The target is a Sigma 54 modulation/S30EA-like ribosomal protein from Microbacteriaceae.

Target sequence: MQQLTYASKSIVTTDAVTEALLDLVTAIDRQEHSEAVTVPAFTDEGVLVEAKMTLDASSELVAVPVEVAVDDEAAMNEAVASAVEDIRSRIKNNRRTVARPVIEPDPEPYNYEEF

Starting nanobody, numbered sequentially along the chain: QVQLVESGGGLVQAGGSLRLSCAASGRTFSDYSMGWFRQAQGKEREFVATILWSRRLTYYTNSVKGRFTISRDDATNTVYLQMNSLKPEDTAIYYCAAGLKYSDISDWLRGGYDYWGQGTQVTVSS

The two are predicted to dock like this:
């Protein structure tokens, strides 16, 4: 379990979700957008909750290991698999956008200035 | 101080939808985290959903995952709970709550909120 600090708030989530989120923030860093992602989070008592986080290029995430006994491992495993799949899809989309030729109306200024 | 008034409860068939509203009054509420709790007859009050003051974080109890959405309108100082695909087990009195703490989710789930509304009844028939 990792305690993930975000915007002066903390969530507790799994190692797999934490790794995916850190990779996503890195992938977002080159974009002018924000993304709302849904992840499993856990209370100090190990109760599973669903957290929605808004991430953008200014987001800073810090992860520190913590020990939390999970109440419902089956629910955790399902939520983790779903969240990691979603985050990995977002990473791929962000990397594909960054790698595109400049011809598309990317957030670069010259496209907006024609207006 | 803060005064919370819930509305939008009622009787609905299973699979139906309701939208609860919580009008907050008093002072500026932009610094308040707000949420919903529910209490079924004969049970402990339980956490349903919360939206932090930053609006970048929302939390839901796992049993309402994908069915309920909390949202906030700063212009009207109102918090909403959109409840879709309602089930008989969602039957309860729904309470709005508010607090200023910069605490973790565990404090919010323990009912660490400073203010509570009177509640609104939601009844889901089979």
């Amino acid at each position: 379990m990792q305690q993930l600090t975000y915007a002066s708030k903390s969530i507790v989530t799994t190692d797999a979700v934490t790794e995916a989120l850190l990779d996503l923030v890195t992938a977002i860093d080159r974009q002018e957008h924000s993304e709302a992602v849904t992840v499993p989070a856990f209370t100090d008592e190990g109760v599973l909750v669903e957290a929605k986080m808004t991430l953008d290029a200014s987001s800073e995430l810090v992860a520190v290991p913590v020990e939390v006994a999970v109440d419902d491992e089956a629910a955790m495993n399902e939520a983790v698999a779903s969240a990691v799949e979603d985050i990995r899809s977002r990473i791929k989309n962000n990397r594909r956008t960054v790698a595109r030729p400049v011809i598309e109306p990317d957030p670069e200024p010259y496209n907006y200035e024609e207006f | 101080q803060v005064q919370l008034v819930e509305s939008g409860g009622g009787l609905v068939q299973a699979g139906g939808s309701l939208r609860l509203s919580c009008a907050a009054s008093g002072r500026t509420f932009s610094d308040y985290s707000m949420g919903w709790f529910r209490q079924a007859q004969g049970k402990e009050r339980e956490f349903v959903a919360t939206i932090l003051w930053s609006r970048r974080l929302t939390y839901y109890t796992n049993s309402v995952k994908g069915r309920f959405t909390i949202s906030r309108d700063d212009a009207t100082n109102t918090v909403y709970l959109q409840m879709n695909s309602l089930k008989p087990e969602d039957t309860a009195i729904y309470y709005c709550a508010a607090g200023l703490k910069y605490s973790d989710i565990s404090d919010w789930l323990r009912g660490g909120y400073d203010y509570w509304g009177q509640g609104t009844q939601v009844t889901v028939s089979s």

All structures and binding outcomes described here are computational predictions, and none has been measured.

## Candidate 1: S106N and L109N

With S106N and L109N in CDR3, the candidate ranks lower than the starting baseline. Originally, S106 rests against target D44 and hydrogen-bonds to its backbone, while L109 grazes target T43. The variant has no reliable pose, so whether extra bulk at 106 or polarity at 109 is responsible remains open.

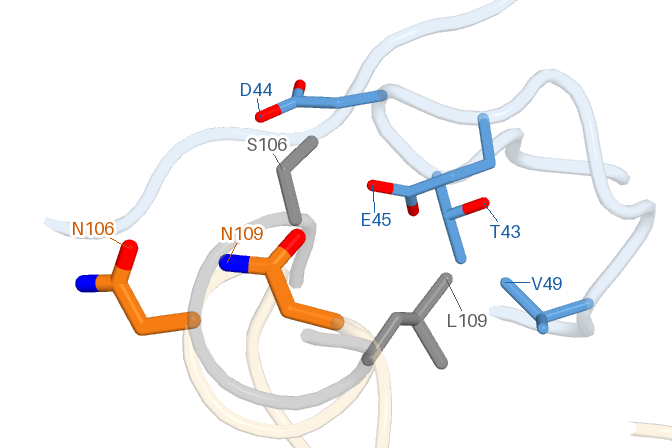
S106N and L109N near target T43, D44, E45 and V49, with old side chains gray, new ones orange and target residues blue. Dashes in these pictures mark polar contacts in a single prediction; the discussion ignores those that don't recur across predictions.

## Candidate 2: L52F and Y59R

The CDR2 replacements L52F and Y59R are predicted to bind worse. In the baseline, L52 lies against target K9, and Y59 covers target I11, V49 and A51. Arginine's charge plausibly suits that nonpolar patch poorly, although no dependable pose emerges to confirm this.

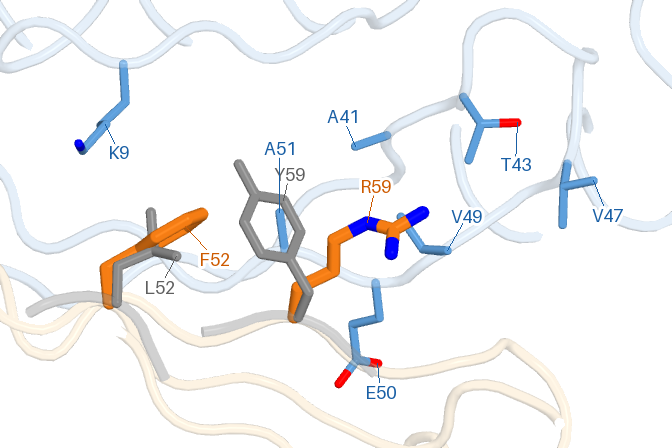
L52F and Y59R overlaid on the baseline pose near target K9, V49 and A51.

## Candidate 3: L52S and R56I

Combining L52S and R56I in CDR2 lowers the ranking. Baseline R56 contacts target Y6 and T54, pairs backbones with T54 and forms a salt bridge with target D56. Isoleucine cannot supply that charge, and serine offers target K9 less surface than leucine. Either could matter, but the variant's placement is uncertain.

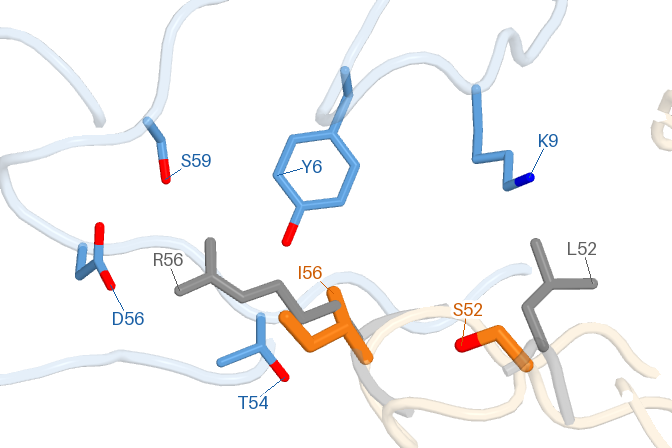
L52S and R56I overlaid on the baseline pose near target Y6, K9, T54 and D56.

## Candidate 4: L52F and Y113I

When L52F accompanies Y113I in CDR3, the modelled interface deteriorates. No trustworthy pose results. Y113 has no persistent target contact to lose, so the recurring phenylalanine may fit poorly beside target K9, though an effect of Y113I on loop shape cannot be excluded.

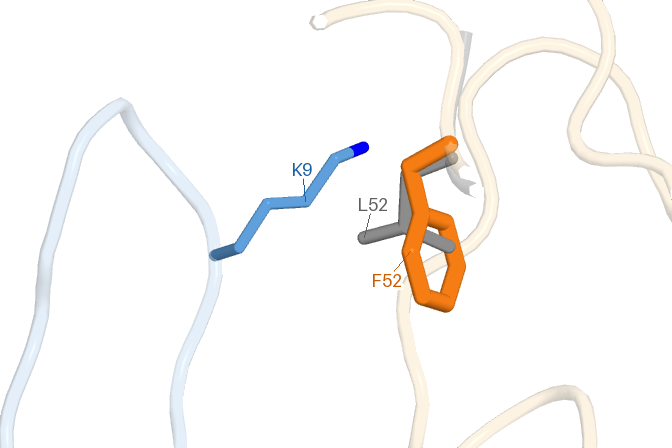
L52F overlaid on the baseline pose beside target K9.

## Candidate 5: T58E and Y102H

With T58E in CDR2 and Y102H in CDR3, the modelled interface improves greatly. E58 keeps threonine's backbone hydrogen bond with target K52 and adds packing against it. A long, acidic side chain plausibly complements lysine, although no salt bridge is seen. H102 gives up tyrosine's faint contact with target K9, while binder S54 gains a hydrogen bond to that lysine. Neither replacement can be credited alone, and both enter the baseline.

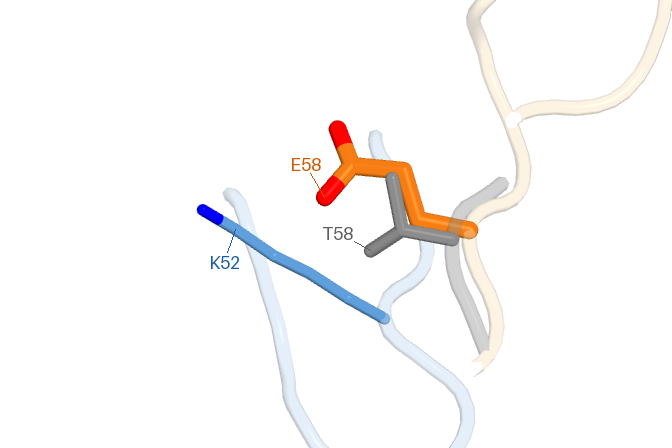
T58E beside target K52.

## Candidate 6: L57T

L57T alone, in CDR2, is predicted to bind far worse. Leucine nestles against target K9, I11 and M53, whereas threonine only skims target Y6, K52 and M53. Binder Y59 and S103 also lose their hydrogen bonds to target S10, and Y59 leaves target V49. New contacts from binder L109 to target T43 and binder R110 to target E45 do not compensate. Leucine's nonpolar reach and shape appear to help seat the surrounding interface.

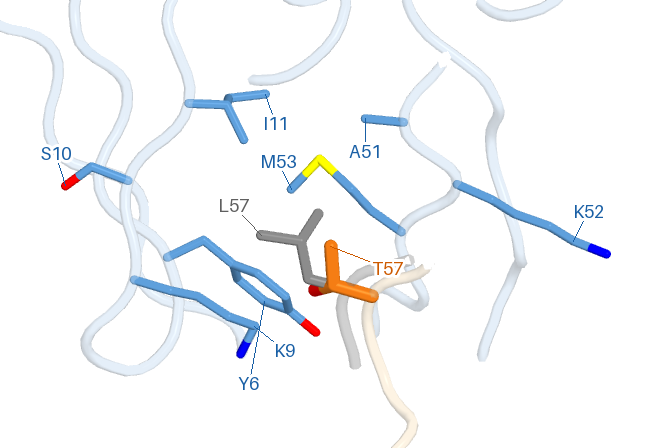
L57T among target Y6, K9, I11, K52 and M53.

## Candidate 7: S103R and S106T

The CDR3 pair S103R and S106T ranks lower. R103 exchanges serine's backbone pairing with target S10 for a backbone hydrogen bond to target K9. T106 still bonds to the backbone of target D44 but loses serine's additional bond and packing there, perhaps because it is branched. Binder S54 also releases target K9, and a salt bridge gained between binder R110 and target E45 does not offset the changes.

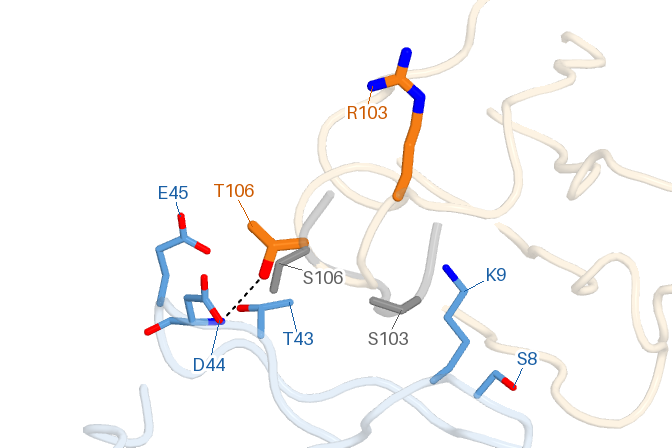
S103R and S106T near target K9, T43, D44 and E45.

## Candidate 8: D104H and I105K

D104H and I105K, both in CDR3, make the modelled interface deteriorate sharply, leaving no credible pose. Baseline D104 and I105 only brush target S10 and T43, respectively, so lost contacts explain little. Removing an acid and adding a base near target K9 may be unfavorable.

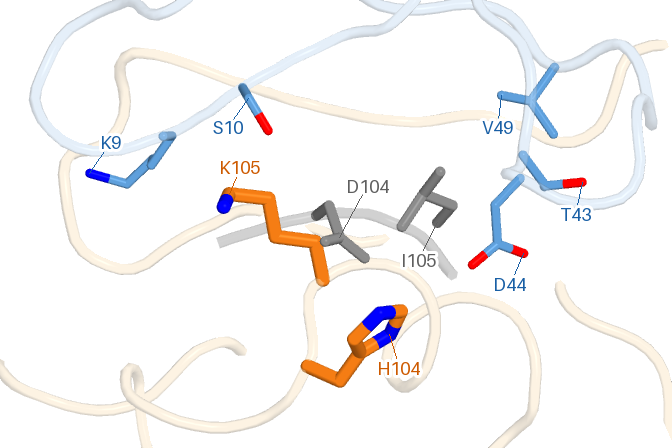
D104H and I105K overlaid on the baseline pose near target K9, S10, T43 and V49.

## Candidate 9: L52M

The single CDR2 replacement L52M is predicted to bind better and is carried forward. Methionine lies against target K9 as leucine does, while binder L57 loses its packing with target M53. The contacts do not explain the gain, but a flexible nonpolar chain may adapt to lysine better than leucine, rigid phenylalanine or short serine.

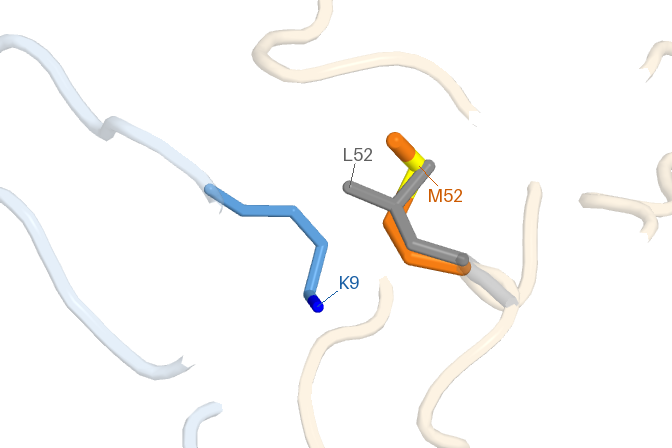
L52M beside target K9.

## Candidate 10: L57F and E58L

Together, L57F and E58L in CDR2 rank far lower, and the binder cannot be placed with confidence. Baseline L57 contacts target K9, and E58 runs alongside target K52. An aromatic ring may crowd the first site, while leucine removes the negative charge at the second.

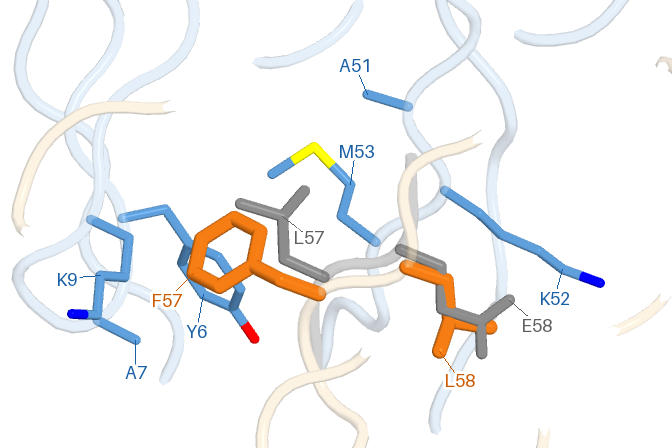
L57F and E58L near target Y6, K9, K52 and M53.

## Candidate 11: S54A and E58Y

Predicted binding is much worse with the CDR2 replacements S54A and E58Y. Alanine lacks the hydroxyl with which S54 can bond to target K9, and tyrosine puts a neutral ring where glutamate meets target K52. Without a reliable pose, their contributions cannot be separated.

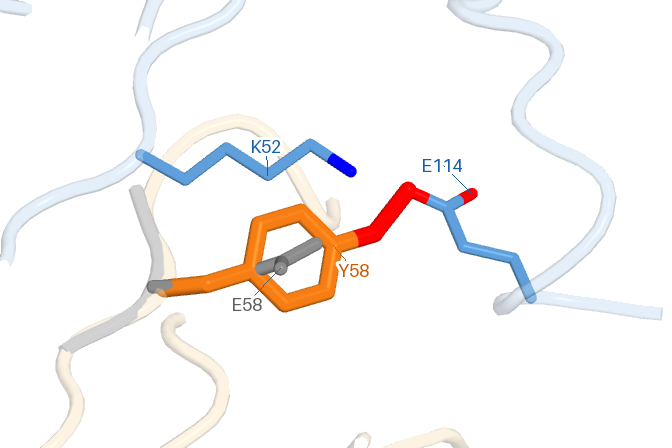
E58Y near target K52 and E114.

## Candidate 12: W53H and R55A

The modelled interface improves with W53H and R55A in CDR2, and both join the baseline. Tryptophan leans on target S8 and K9, whereas histidine only grazes K9. A55 lacks arginine's marginal contact with target T54, and binder M52 no longer packs against target K9. These losses do not account for the improvement, though less bulk and positive charge may suit a loop beside lysine.

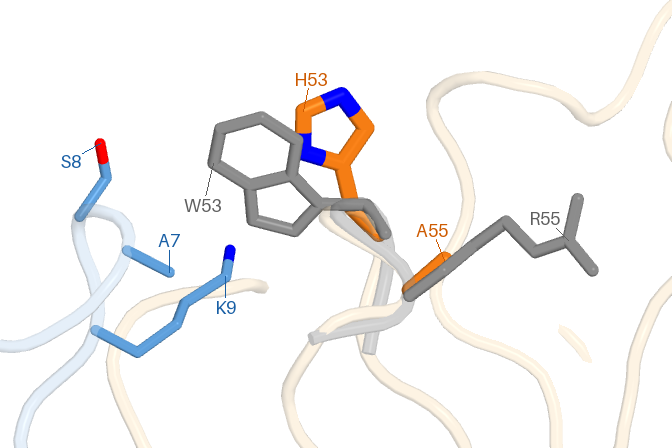
W53H and R55A near target A7, S8 and K9.

## Candidate 13: Y59K and I105Y

Introducing Y59K in CDR2 and I105Y in CDR3 lowers the ranking substantially and yields no dependable pose. Baseline Y59 hydrogen-bonds to the backbone of target S10 while covering target V49 and A51, a dual role that lysine, like arginine, probably fills poorly. I105 lightly contacts target F42 and T43, where tyrosine may be too large.

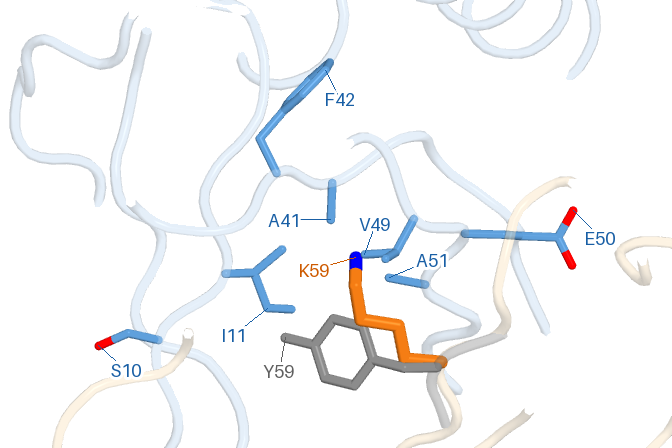
Y59K overlaid on the baseline pose near target S10, I11, V49 and A51.

## Candidate 14: L57I and H102Y

L57I in CDR2, with the reversion H102Y in CDR3, is predicted to bind far worse. Isoleucine contacts target Y6 and K9 instead of K9 and I11, while Y102 retains histidine's backbone bond to target K9. Binder Y59 picks up target I11, and binder S103 shifts its backbone bond from target S10 to K9. Binder R56 loses a backbone bond to target Y6, and binder D104 leaves target S10. Branching next to the backbone, as in threonine, may misfit position 57, but the reversion could also contribute.

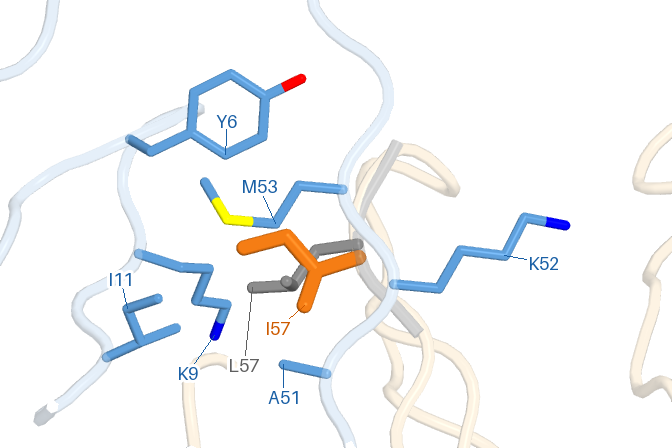
L57I among target Y6, K9, I11 and M53.

## Candidate 15: S54G and S103L

With S54G in CDR2 and S103L in CDR3, the candidate ranks higher and becomes the baseline. Neither new residue holds a lasting target contact, whereas S54 grazes target A7 and S103 pairs backbones with target S10. Binder H102 and D104 also release target K9 and S10, respectively, but binder L109 now packs against target V47 and V49. The benefit is probably indirect, with CDR3 settling onto this nonpolar surface.

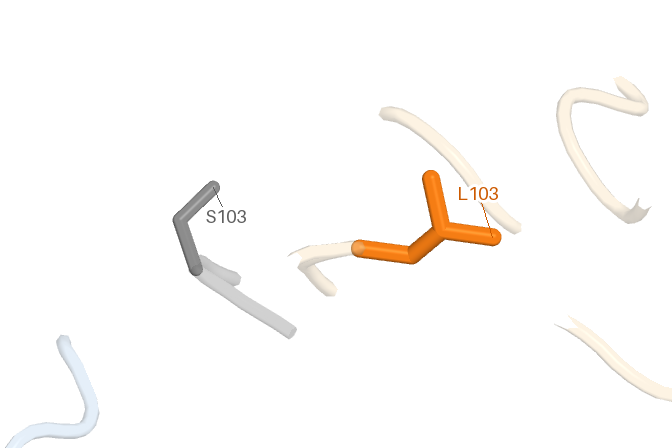
S103L, with the earlier binder overlaid on the new pose and no target residue close enough to draw.

## Candidate 16: E58D and S106A

The modelled interface deteriorates markedly with E58D in CDR2 and S106A in CDR3, and no convincing pose remains. Aspartate preserves the charge but may be too short to lie along target K52 as glutamate does. Alanine lacks the hydroxyl with which S106 bonds to the backbone of target D44. Either loss could be decisive.

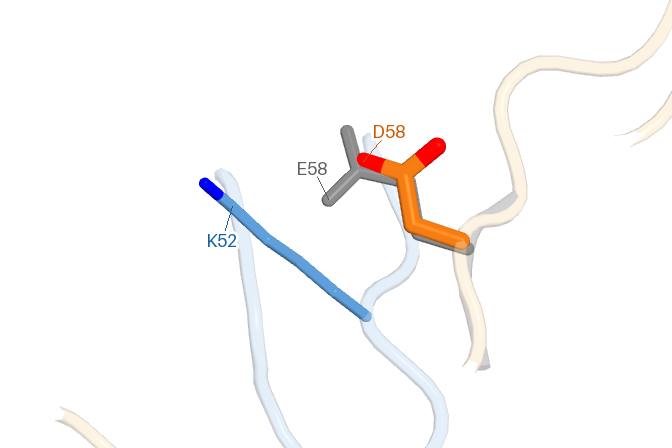
E58D beside target K52.

## What the predictions favor

The best design is candidate 15, which carries L52M, W53H, S54G, R55A, T58E, Y102H and S103L. It ranks far higher than the starting nanobody, with a confidently modelled interface.

Final sequence: QVQLVESGGGLVQAGGSLRLSCAASGRTFSDYSMGWFRQAQGKEREFVATIMHGARLEYYTNSVKGRFTISRDDATNTVYLQMNSLKPEDTAIYYCAAGLKHLDISDWLRGGYDYWGQGTQVTVSS

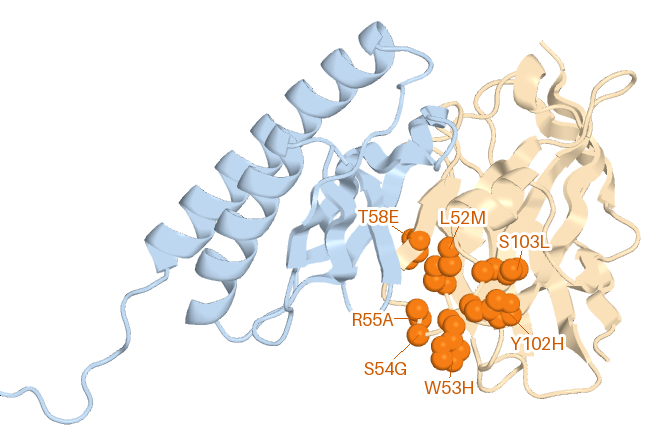
The whole final complex, with the target pale blue, the binder pale orange and side chains that differ from the start as orange spheres.

The predictions favor a binder that pairs with a target strand, using the backbones of R56, E58 and Y60 to meet target T54, K52 and E50. Around this pairing, they favor arginine at 56 for target D56, leucine at 57 for target K9 and I11, glutamate at 58 along target K52, and tyrosine at 59 for target S10, V49 and A51. Framework K65 adds packing against target E50.

In CDR3, nonpolar I105 and L109 together cover target T43, V47 and V49, while the small hydroxyl side chain of S106 and the positive charge of R110 engage target D44. Methionine is preferred at binder position 52, and smaller residues are accommodated at 53 to 55.

The clearest replacement to avoid is L57T. Other replacements of L57, a shorter or neutral residue in place of E58, basic residues at 59, phenylalanine at 52 and replacements of R56, I105 or S106 also appear disfavored, although that evidence comes only from paired changes.